Antibody Fv design against a Chloroflexota DUF2218 protein

The target is a DUF2218 domain-containing protein from Chloroflexota, and the sequence used may represent just one domain of it. The site is a mostly helical surface that mixes charged and hydrophobic side chains, with a loop at one edge. The binder is an antibody Fv of 224 residues. All structures here are predictions, and each outcome reflects a computed assessment of the interface rather than a measurement.

Target sequence: METNVLTAEATVATANASKIMKWLCGHFKMKVPAEYNDVSGHVNFPFGVCTMTATDTALLIRVQAPDAESFERVKLVVSDHLERFGRKEALTVVWQN

Starting Fv: VH: DVQLQESGPGLVKPSQSLSLTCTVTGYSITSVGDYNWIRQFPGNKLEWMGYIYDEELIDYNPSLKSRISITRDTSKNQFFLQLNSVTTEDTATYYCAIMSSSFEYWGQGTLVTVSA VL: DIVLTQSPTIMSVSPGEKVTLTCSASSSPEPSIMYWYQQKPGSSPKVWIYSDSVLASGVPARFSGSGSGTSYSLTISSMEAEDAASYFCLQETGDSFTFGGGTKLELK

Modelled complex:
Amino acid sequence: METNVLTAEATVATANASKIMKWLCGHFKMKVPAEYNDVSGHVNFPFGVCTMTATDTALLIRVQAPDAESFERVKLVVSDHLERFGRKEALTVVWQN
Amino acid sequence: DVQLQESGPGLVKPSQSLSLTCTVTGYSITSVGDYNWIRQFPGNKLEWMGYIYDEELIDYNPSLKSRISITRDTSKNQFFLQLNSVTTEDTATYYCAIMSSSFEYWGQGTLVTVSA
Amino acid sequence: DIVLTQSPTIMSVSPGEKVTLTCSASSSPEPSIMYWYQQKPGSSPKVWIYSDSVLASGVPARFSGSGSGTSYSLTISSMEAEDAASYFCLQETGDSFTFGGGTKLELK
């Protein structure tokens, strides 16, 4: 796929990356196709894709979408839920394009 | 100054549908948040009914899933509740609420009585 | 179906006394996040504690939350008149939110 795909990445520092990732993926799996294990996760929204890698110190996140409207939607959905599940650690998501 | 206002009929007959509108000012309903309906029964018990994030991300209380619908109209900055086949057990105060990682905003609630 | 039990239903407490409100869940699936709400008569509920233990903005420091698994509590270190209200716990799981039945906290 070499057409107009928009992408962004974020690194969220946390010692609980795998737990947070599994909470995110488990939540979304109730609504959309998702697959995950202790170290990686993949969520297929109708408007975009989110992939995650959990390390001992961080959750690495990548989102992609086919257009600007969908791109903003996938970033907001992922960041809002991550910050919700990470509230005890005051986690925040900063997207890098 | 975000404000939510519930509106709709205060009296509904059994077997009919209950329809409510939440009108939002000071915040766009296309912005981040879950747009919820919650009800409170006589005796003060609270029940989460469901939310809409957008048309592709909607979640309902499993006990209501067969008869509930939550929708929105972004041009009017409103979201809606429809509850079908009501009984007197659906008599409650109905709240709309916006919930996100950073905040919660609630309406003041509207009483709906289901009575013959 | 998950049931949240709050006991007692009504609690009367003198000014200055320590208050402990409890919430017991029938199960605690993952993910599971616990919240507390305060409600005064004639008003909508207000979120009071997020994620077991994080106080909402404007909540006095005399409040605290704790717990894990199926057992949670809200504590007021020293009861004040303004704390008289109903308190509800809420459990968020992957597919639903469940409220407890509430405890009405009264000033004696």
């Amino acid at each position: 796929m070499e057409t107009n795909v928009l992408t962004a990445e974020a690194t969220v520092a946390t010692a609980n990356a795998s737990k947070i990732m599994k909470w995110l993926c488990g939540h979304f799996k109730m609504k959309v196709p998702a697959e995950y294990n202790d170290v990686s996760g993949h969520v297929n929204f109708p408007f975009g894709v989110c992939t995650m890698t959990a390390t001992d110190t961080a959750l690495l996140i990548r989102v992609q979408a086919p257009d600007a409207e969908s791109f903003e939607r996938v970033k907001l959905v992922v960041s809002d839920h991550l910050e919700r599940f990470g509230r005890k650690e005051a986690l925040t998501v900063v997207w890098q394009n | 100054d975000v404000q939510l206002q519930e509106s709709g009929p205060g009296l509904v007959k059994p077997s009919q549908s209950l329809s409510l509108t939440c009108t939002v000012t000071g915040y766009s309903i296309t912005s981040v948040g879950d747009y919820n309906w919650i009800r409170q029964f006589p005796g003060n018990k609270l029940e989460w009914m469901g939310y809409i994030y957008d048309e592709e991300l909607i979640d309902y209380n499993p006990s209501l899933k067969s008869r509930i619908s939550i929708t929105r109209d972004t041009s009017k900055n409103q979201f809606f509740l429809q509850l079908n086949s009501v009984t007197t057990e659906d008599t409650a105060t109905y709240y709309c609420a916006i919930m996100s990682s950073s905040f919660e905003y609630w309406g003041q609630g509207t009483l709906v009585t289901v009575s013959a | 179906d998950i049931v949240l039990t709050q006991s007692p239903t009504i609690m009367s407490v003198s000014p200055g006394e320590k208050v402990t409100l409890t919430c017991s869940a029938s199960s605690s699936p993952e993910p599971s996040i616990m919240y507390w709400y305060q409600q005064k008569p004639g008003s909508s509920p207000k979120v009071w504690i997020y994620s077991d233990s994080v106080l909402a903005s404007g909540v006095p420091a005399r409040f605290s939350g704790s717990g894990s698994g199926t057992s949670y509590s809200l504590t007021i270190s020293s009861m004040e008149a303004e704390d008289a209200a109903s308190y509800f716990c809420l459990q968020e799981t992957g597919d639903s939110f469940t409220f407890g039945g509430g405890t009405k906290l009264e000033l004696k």

Numbering runs sequentially along each chain and follows no antibody scheme. Binder residues are marked heavy-chain or light-chain, and residues without a chain label belong to the target. In the starting model, CDR-H2 lies against Lys31, Pro46, Phe47, Arg73, Val77 and His81, while CDR-H1 and CDR-H3 meet the stretch from Asp80 to Arg87. The light chain reaches Trp23, Met30, Phe85, Arg87 and Lys88. Each round is built on and compared with the baseline, meaning the best design so far.

Round 1. Heavy-chain V32T, in CDR-H1, is predicted to be neutral. The valine rests against Asp80, whereas threonine only grazes Asp80 and Leu76. Threonine has a similar shape, with a hydroxyl in place of one methyl, and the result suggests that little depends on the packing it gives up. The starting design remains the baseline.

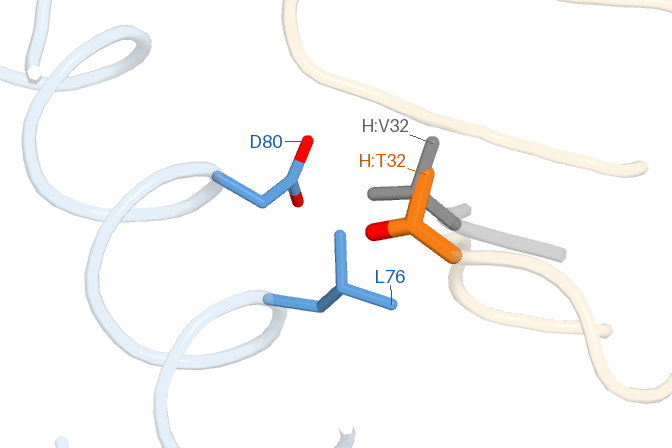
Heavy-chain V32T beside target Leu76 and Asp80, with the old side chain in gray, the new one in orange and target residues in blue. Dashes in these pictures mark polar contacts in a single prediction; a bond that most other predictions lack is treated as absent in the text.

Round 2. Light-chain Y35G, in CDR-L1, is predicted to be deleterious. The tyrosine makes only slight contact with Arg87, yet with glycine the complex can no longer be modelled with confidence. So small a contact hardly explains this, and the ring may also support the surrounding binder loops. The tyrosine stays.

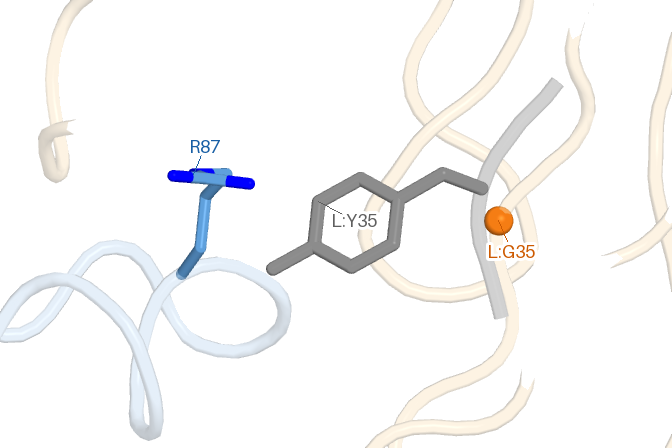
Light-chain Y35G and target Arg87.

Round 3. Heavy-chain S101R (CDR-H3), light-chain Y35F (CDR-L1) and light-chain S53R (CDR-L2) are together predicted to be deleterious. In the baseline, heavy-chain Ser101 packs against Glu83 and Arg84 and forms backbone hydrogen bonds with Asp80 and Arg87. Light-chain Tyr35 and Ser53 brush Arg87 and Lys88, respectively. The variant has no reliable placement on the target. Two added arginines could be repelled by this basic patch, but no single mutation can be blamed, and all three are dropped.

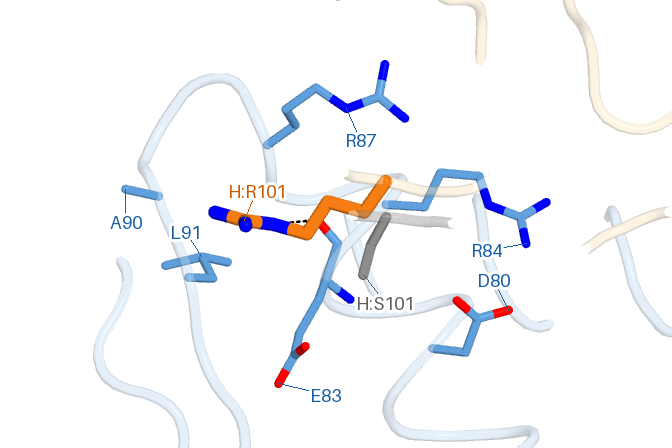
Heavy-chain S101R with target Asp80, Glu83, Arg84 and Arg87 among the surrounding residues.

Round 4. Combining heavy-chain E56V (CDR-H2), light-chain S53Q (CDR-L2) and light-chain D95F (CDR-L3) is predicted to be neutral. The valine keeps the glutamate's packing on Pro46 but cannot form its salt bridge with Arg73. The glutamine finds no consistent partner where serine grazed Lys88, and the phenylalanine lies against Met30, as the aspartate did. The salt bridge may be dispensable, although gains and losses could be cancelling. The baseline is unchanged.

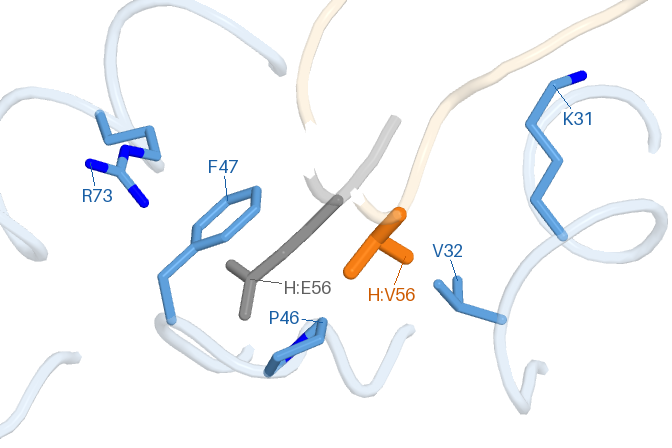
Heavy-chain E56V near target Pro46, Phe47 and Arg73.

Round 5. Heavy-chain S101K, in CDR-H3, is predicted to be strongly beneficial. Lysine preserves the serine's packing on Glu83 and Arg84 and its backbone hydrogen bond with Arg87. It gives up the backbone bond with Asp80 and adds a salt bridge with Glu83. Elsewhere, heavy-chain Tyr53 gains a hydrogen bond to Asp80, heavy-chain Val32 packs on Leu76, and heavy-chain Tyr51 packs on Lys31. A long, flexible side chain with a positive tip plausibly suits an acid set among basic residues. Arginine appeared here only alongside other mutations, so the two cannot be compared directly. This design becomes the baseline.

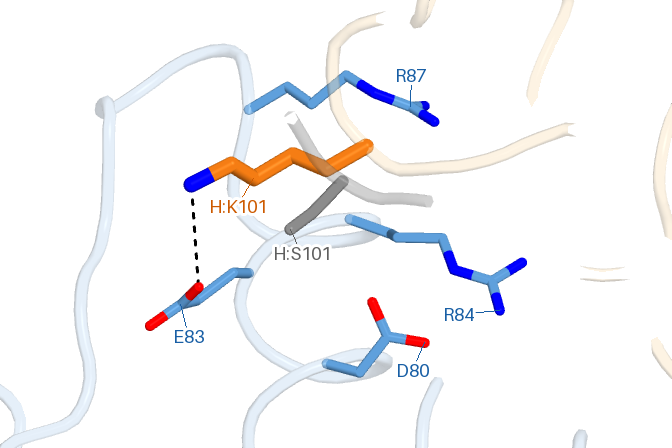
Heavy-chain S101K with target Asp80, Glu83, Arg84 and Arg87.

Round 6. For light-chain G94L, in CDR-L3, the predicted effect is deleterious. Glycine sits in loose contact with Gly26, His27, Met30 and Lys31. Leucine packs against Trp23, Gly26 and His27 and forms a backbone hydrogen bond with His27. However, heavy-chain Tyr51 loses both its hydrogen bond and its packing with Lys31, and light-chain Val54 leaves Arg87. In this setting, the added bulk seems to win local contacts at the expense of the wider fit. The baseline keeps its glycine.

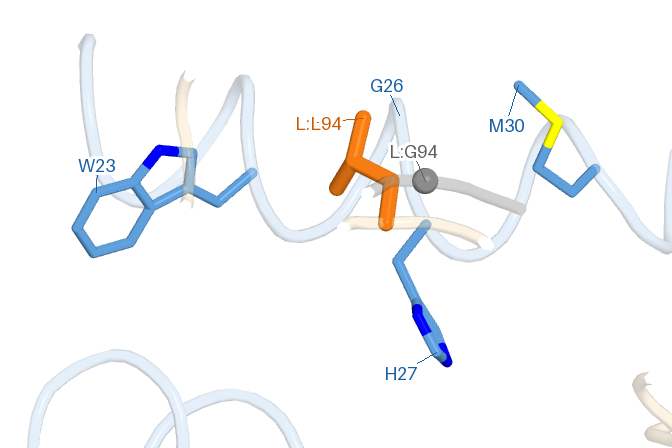
Light-chain G94L next to target Trp23, Gly26, His27 and Met30.

Round 7. Heavy-chain Y53R, in CDR-H2, is predicted to be strongly deleterious. The tyrosine lies on Val77 and His81 and hydrogen-bonds to Asp80. Arginine forms a salt bridge with Asp80 and both packs against and hydrogen-bonds to His81, but it loses Val77 and brings positive charge close to Arg84. Heavy-chain Glu56 gains a salt bridge with Arg73, while Arg87 loses its contacts with heavy-chain Ser100 and light-chain Tyr35 and Ser51. Repulsion and lost ring packing probably outweigh the new ion pairs. The mutation is discarded.

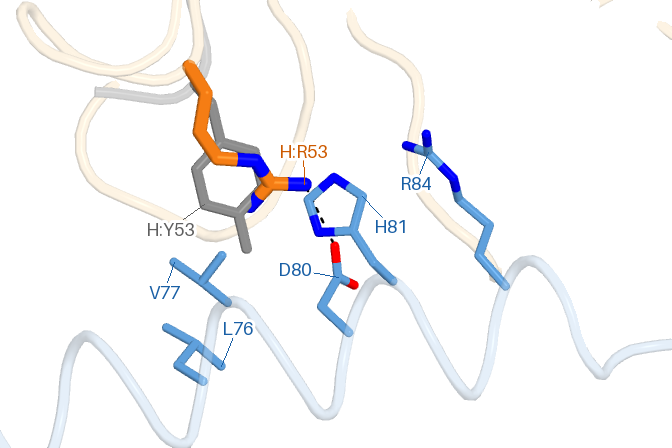
Heavy-chain Y53R among target Leu76, Val77, Asp80, His81 and Arg84.

Round 8. Light-chain I33M, in CDR-L1, is predicted to be strongly deleterious. Both side chains pack on Trp23 and Phe85, so the direct contacts do not account for the difference. Farther away, heavy-chain Glu56 pairs with Arg73 and heavy-chain Leu57 reaches Phe45, but light-chain Tyr35 and Ser51 lose hold of Arg87. The stiffer, branched isoleucine may position the light chain better than flexible methionine does. Isoleucine is retained.

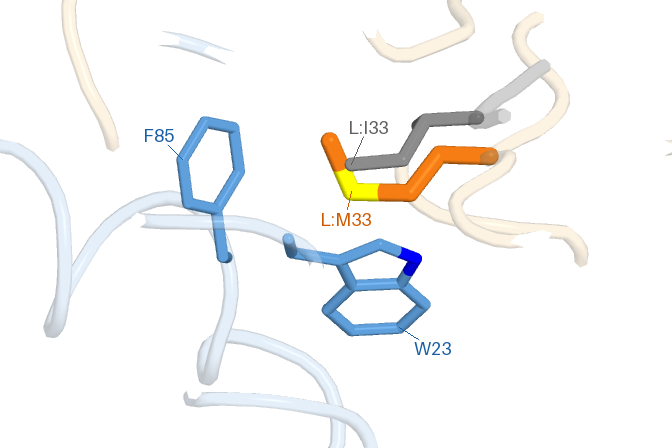
Light-chain I33M against target Trp23 and Phe85.

Round 9. With heavy-chain Y51R, in CDR-H2, the change is predicted to be deleterious. Tyrosine packs against Lys31 and hydrogen-bonds to it, whereas arginine does neither and sits near the like charge of Arg84. Light-chain Glu92 gains a salt bridge with Arg84, and light-chain Gly94 a backbone hydrogen bond with His27. Against that, heavy-chain Ser100 loses its backbone bond with Arg87, and light-chain Val54 separates from Arg87 and Lys88. As in round 7, positive charge beside Arg84 is a likely cost. The baseline stands.

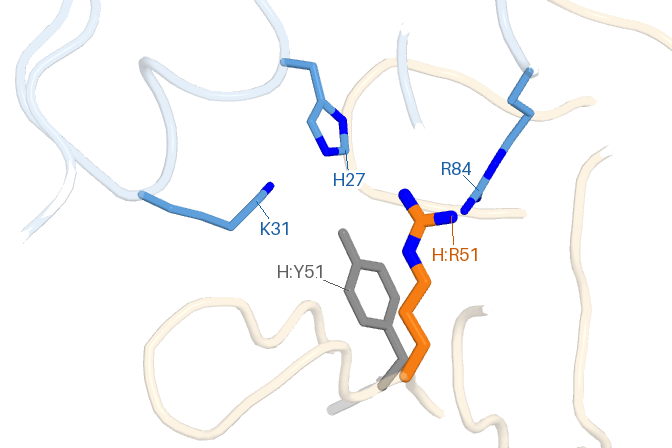
Heavy-chain Y51R with target His27, Lys31 and Arg84.

Round 10. Heavy-chain L57F, in CDR-H2, is predicted to be strongly deleterious. Leucine fits against Val77 and Lys31, while the phenylalanine variant yields no trustworthy model of the complex. Both residues are hydrophobic, so the likely problem is a rigid ring too large for the space. Leucine stays.

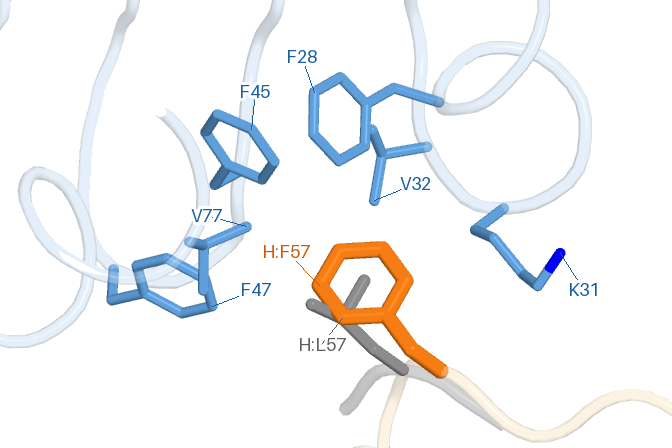
Heavy-chain L57F surrounded by target Phe28, Lys31, Val32, Phe45, Phe47 and Val77.

Round 11. Heavy-chain D34W (CDR-H1), heavy-chain E56D (CDR-H2) and light-chain G94L (CDR-L3) are jointly predicted to be beneficial. Tryptophan trades a salt bridge with Arg84 for packing across Asp80, His81 and Arg84. In this baseline, heavy-chain Glu56 only packs on Pro46 and Arg73; aspartate keeps Pro46 and forms a salt bridge with Arg73. The leucine replaces glycine's loose contacts with packing on Trp23 and Phe85 and a backbone hydrogen bond to His27.

The Fv also shifts on the target. Heavy-chain Leu57 reaches Phe28, and light-chain Glu30 pairs with Lys19 and packs on Trp23, while heavy-chain Val32 leaves Leu76 and heavy-chain Tyr51 leaves Lys31. The shift may explain why a leucine that was unfavorable alone is accommodated here, but this round cannot divide the credit. All three mutations enter the baseline.

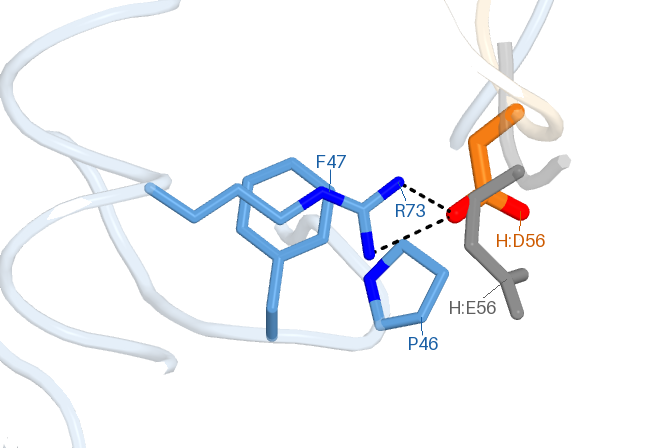
Heavy-chain E56D beside target Pro46, Phe47 and Arg73.

Round 12. The prediction for heavy-chain D59S, in CDR-H2, is neutral. A salt bridge with Lys31 becomes a hydrogen bond, and Lys31 gains a backbone hydrogen bond with heavy-chain Ile58 and a salt bridge with light-chain Asp95. These partners may compensate for the missing charge. Light-chain Leu94 also picks up Gly26, while CDR-L1 loses contacts with Trp23, Arg87 and Lys88. The baseline keeps the aspartate.

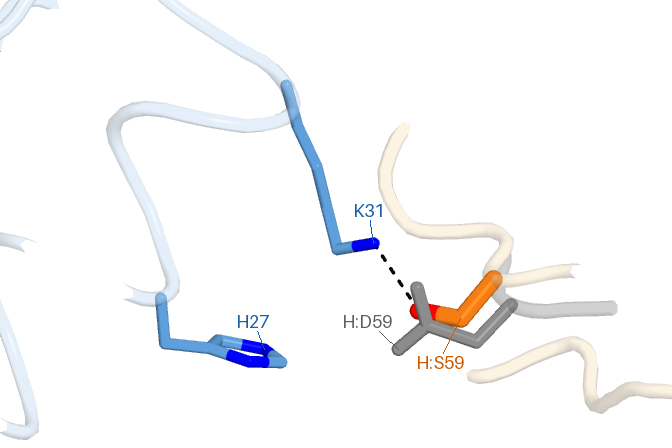
Heavy-chain D59S near target His27 and Lys31.

Round 13. Heavy-chain V32G, in CDR-H1, is predicted to be beneficial. Valine packs on Asp80, whereas glycine merely skims Asp80 and Leu76. Light-chain Thr93 gains a backbone hydrogen bond with Arg84, although the framework residue heavy-chain Arg72 comes near the like charge of Arg73. The local contacts do not explain the gain. Threonine, about the size of valine, made no difference earlier, so removing the side chain may give the loop room or flexibility to settle. The glycine is carried forward.

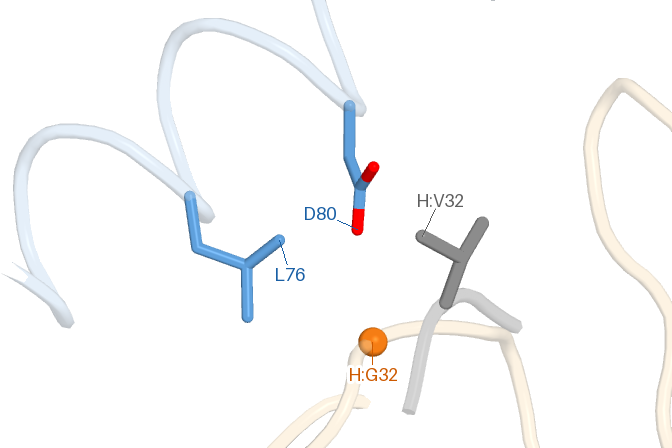
Heavy-chain V32G with target Leu76 and Asp80.

Round 14. Heavy-chain D56F, in CDR-H2, is predicted to be neutral. Phenylalanine still packs on Pro46 but loses the salt bridge with Arg73. Together with round 4, this suggests that the position does not need a charge, perhaps because neighboring CDR-H2 acids already engage Arg73. Aspartate remains in the baseline.

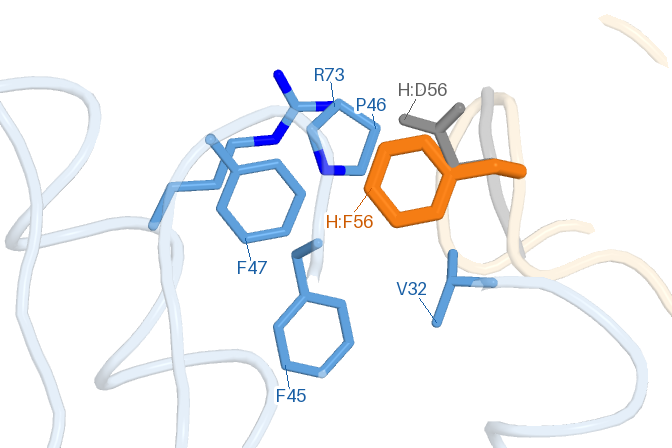
Heavy-chain D56F near target Phe45, Pro46, Phe47 and Arg73.

Round 15. Heavy-chain W34D, which restores the starting CDR-H1 residue, is predicted to be strongly deleterious. Aspartate recovers the salt bridge with Arg84 but gives up the tryptophan's packing on Asp80, His81 and Arg84. Heavy-chain Leu57 loses Phe28, and light-chain Glu30 loses a backbone hydrogen bond with Trp23. Heavy-chain Lys101 gains contacts with Arg84 and Arg87, and light-chain Ile33 with Phe85, but these apparently fall short. This single change isolates the tryptophan as important in the current design, probably because its broad ring covers the helix better than one ion pair can. It is kept.

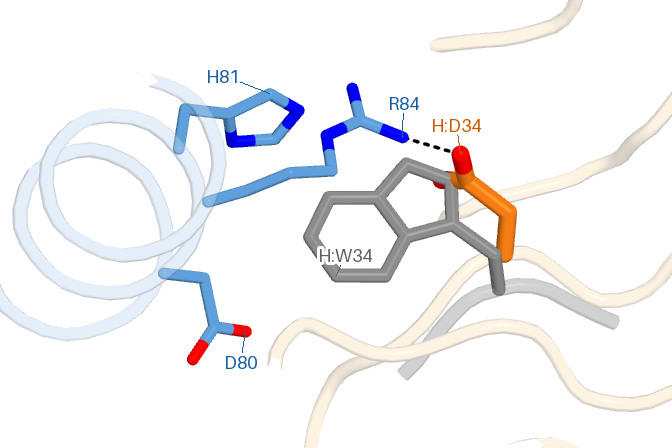
Heavy-chain W34D with target Asp80, His81 and Arg84.

Round 16. Light-chain S51A, in CDR-L2, is predicted to be neutral. Both small residues make only marginal contact with Arg87, so the hydroxyl seems to add little. Heavy-chain Tyr51 gains packing on Arg84 and light-chain Leu94 on His27, while light-chain Glu30 loses its backbone bond with Trp23 and light-chain Glu92 its salt bridge with Arg87. The baseline is unchanged.

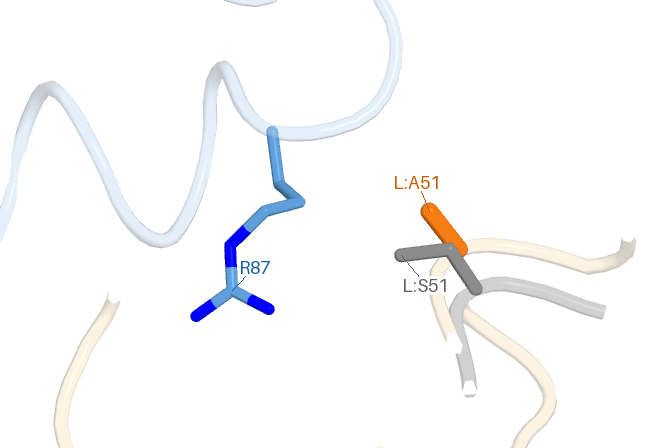
Light-chain S51A and target Arg87.

The best design overall is the one from round 13, carrying heavy-chain V32G, D34W, E56D and S101K and light-chain G94L. Its interface is modelled with confidence and is predicted to be much better than that of the starting Fv.

Final Fv: VH: DVQLQESGPGLVKPSQSLSLTCTVTGYSITSGGWYNWIRQFPGNKLEWMGYIYDEDLIDYNPSLKSRISITRDTSKNQFFLQLNSVTTEDTATYYCAIMSKSFEYWGQGTLVTVSA VL: DIVLTQSPTIMSVSPGEKVTLTCSASSSPEPSIMYWYQQKPGSSPKVWIYSDSVLASGVPARFSGSGSGTSYSLTISSMEAEDAASYFCLQETLDSFTFGGGTKLELK

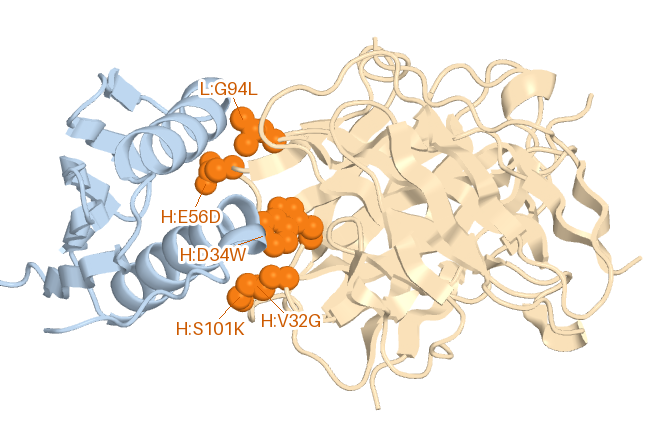
The final complex, with the target in pale blue, the binder in pale orange and the side chains that differ from the start as orange spheres.

Against this target, the predictions favor a binder that covers the helix from Val77 to Arg87. Heavy-chain Trp34 and Tyr53 supply broad aromatic surfaces over Asp80 and His81, and heavy-chain Lys101 supplies a positive partner for Glu83. Heavy-chain position 57 suits a leucine-sized hydrophobe against Phe28, Lys31 and Val77, and heavy-chain position 32 does best as glycine. The light chain is best left with Ile33 and Tyr35 beside Arg87. Light-chain Leu94 packs on Trp23 and Phe85, but is supported only in combination with its accompanying mutations.

Acids meet the basic residues in the final model: heavy-chain Asp54, Glu55 and Asp56 at Arg73, heavy-chain Asp59 at Lys31, light-chain Glu30 at Lys19, light-chain Asp52 at Lys88, and light-chain Glu92 at Arg84 and Arg87. Not every pair appears essential, since heavy-chain positions 56 and 59 each tolerate an uncharged replacement. The predictions disfavor arginine near Arg84 at heavy-chain positions 51 and 53, phenylalanine at heavy-chain 57, methionine at light-chain 33, glycine at light-chain 35, and trading the heavy-chain Trp34 ring for a salt bridge.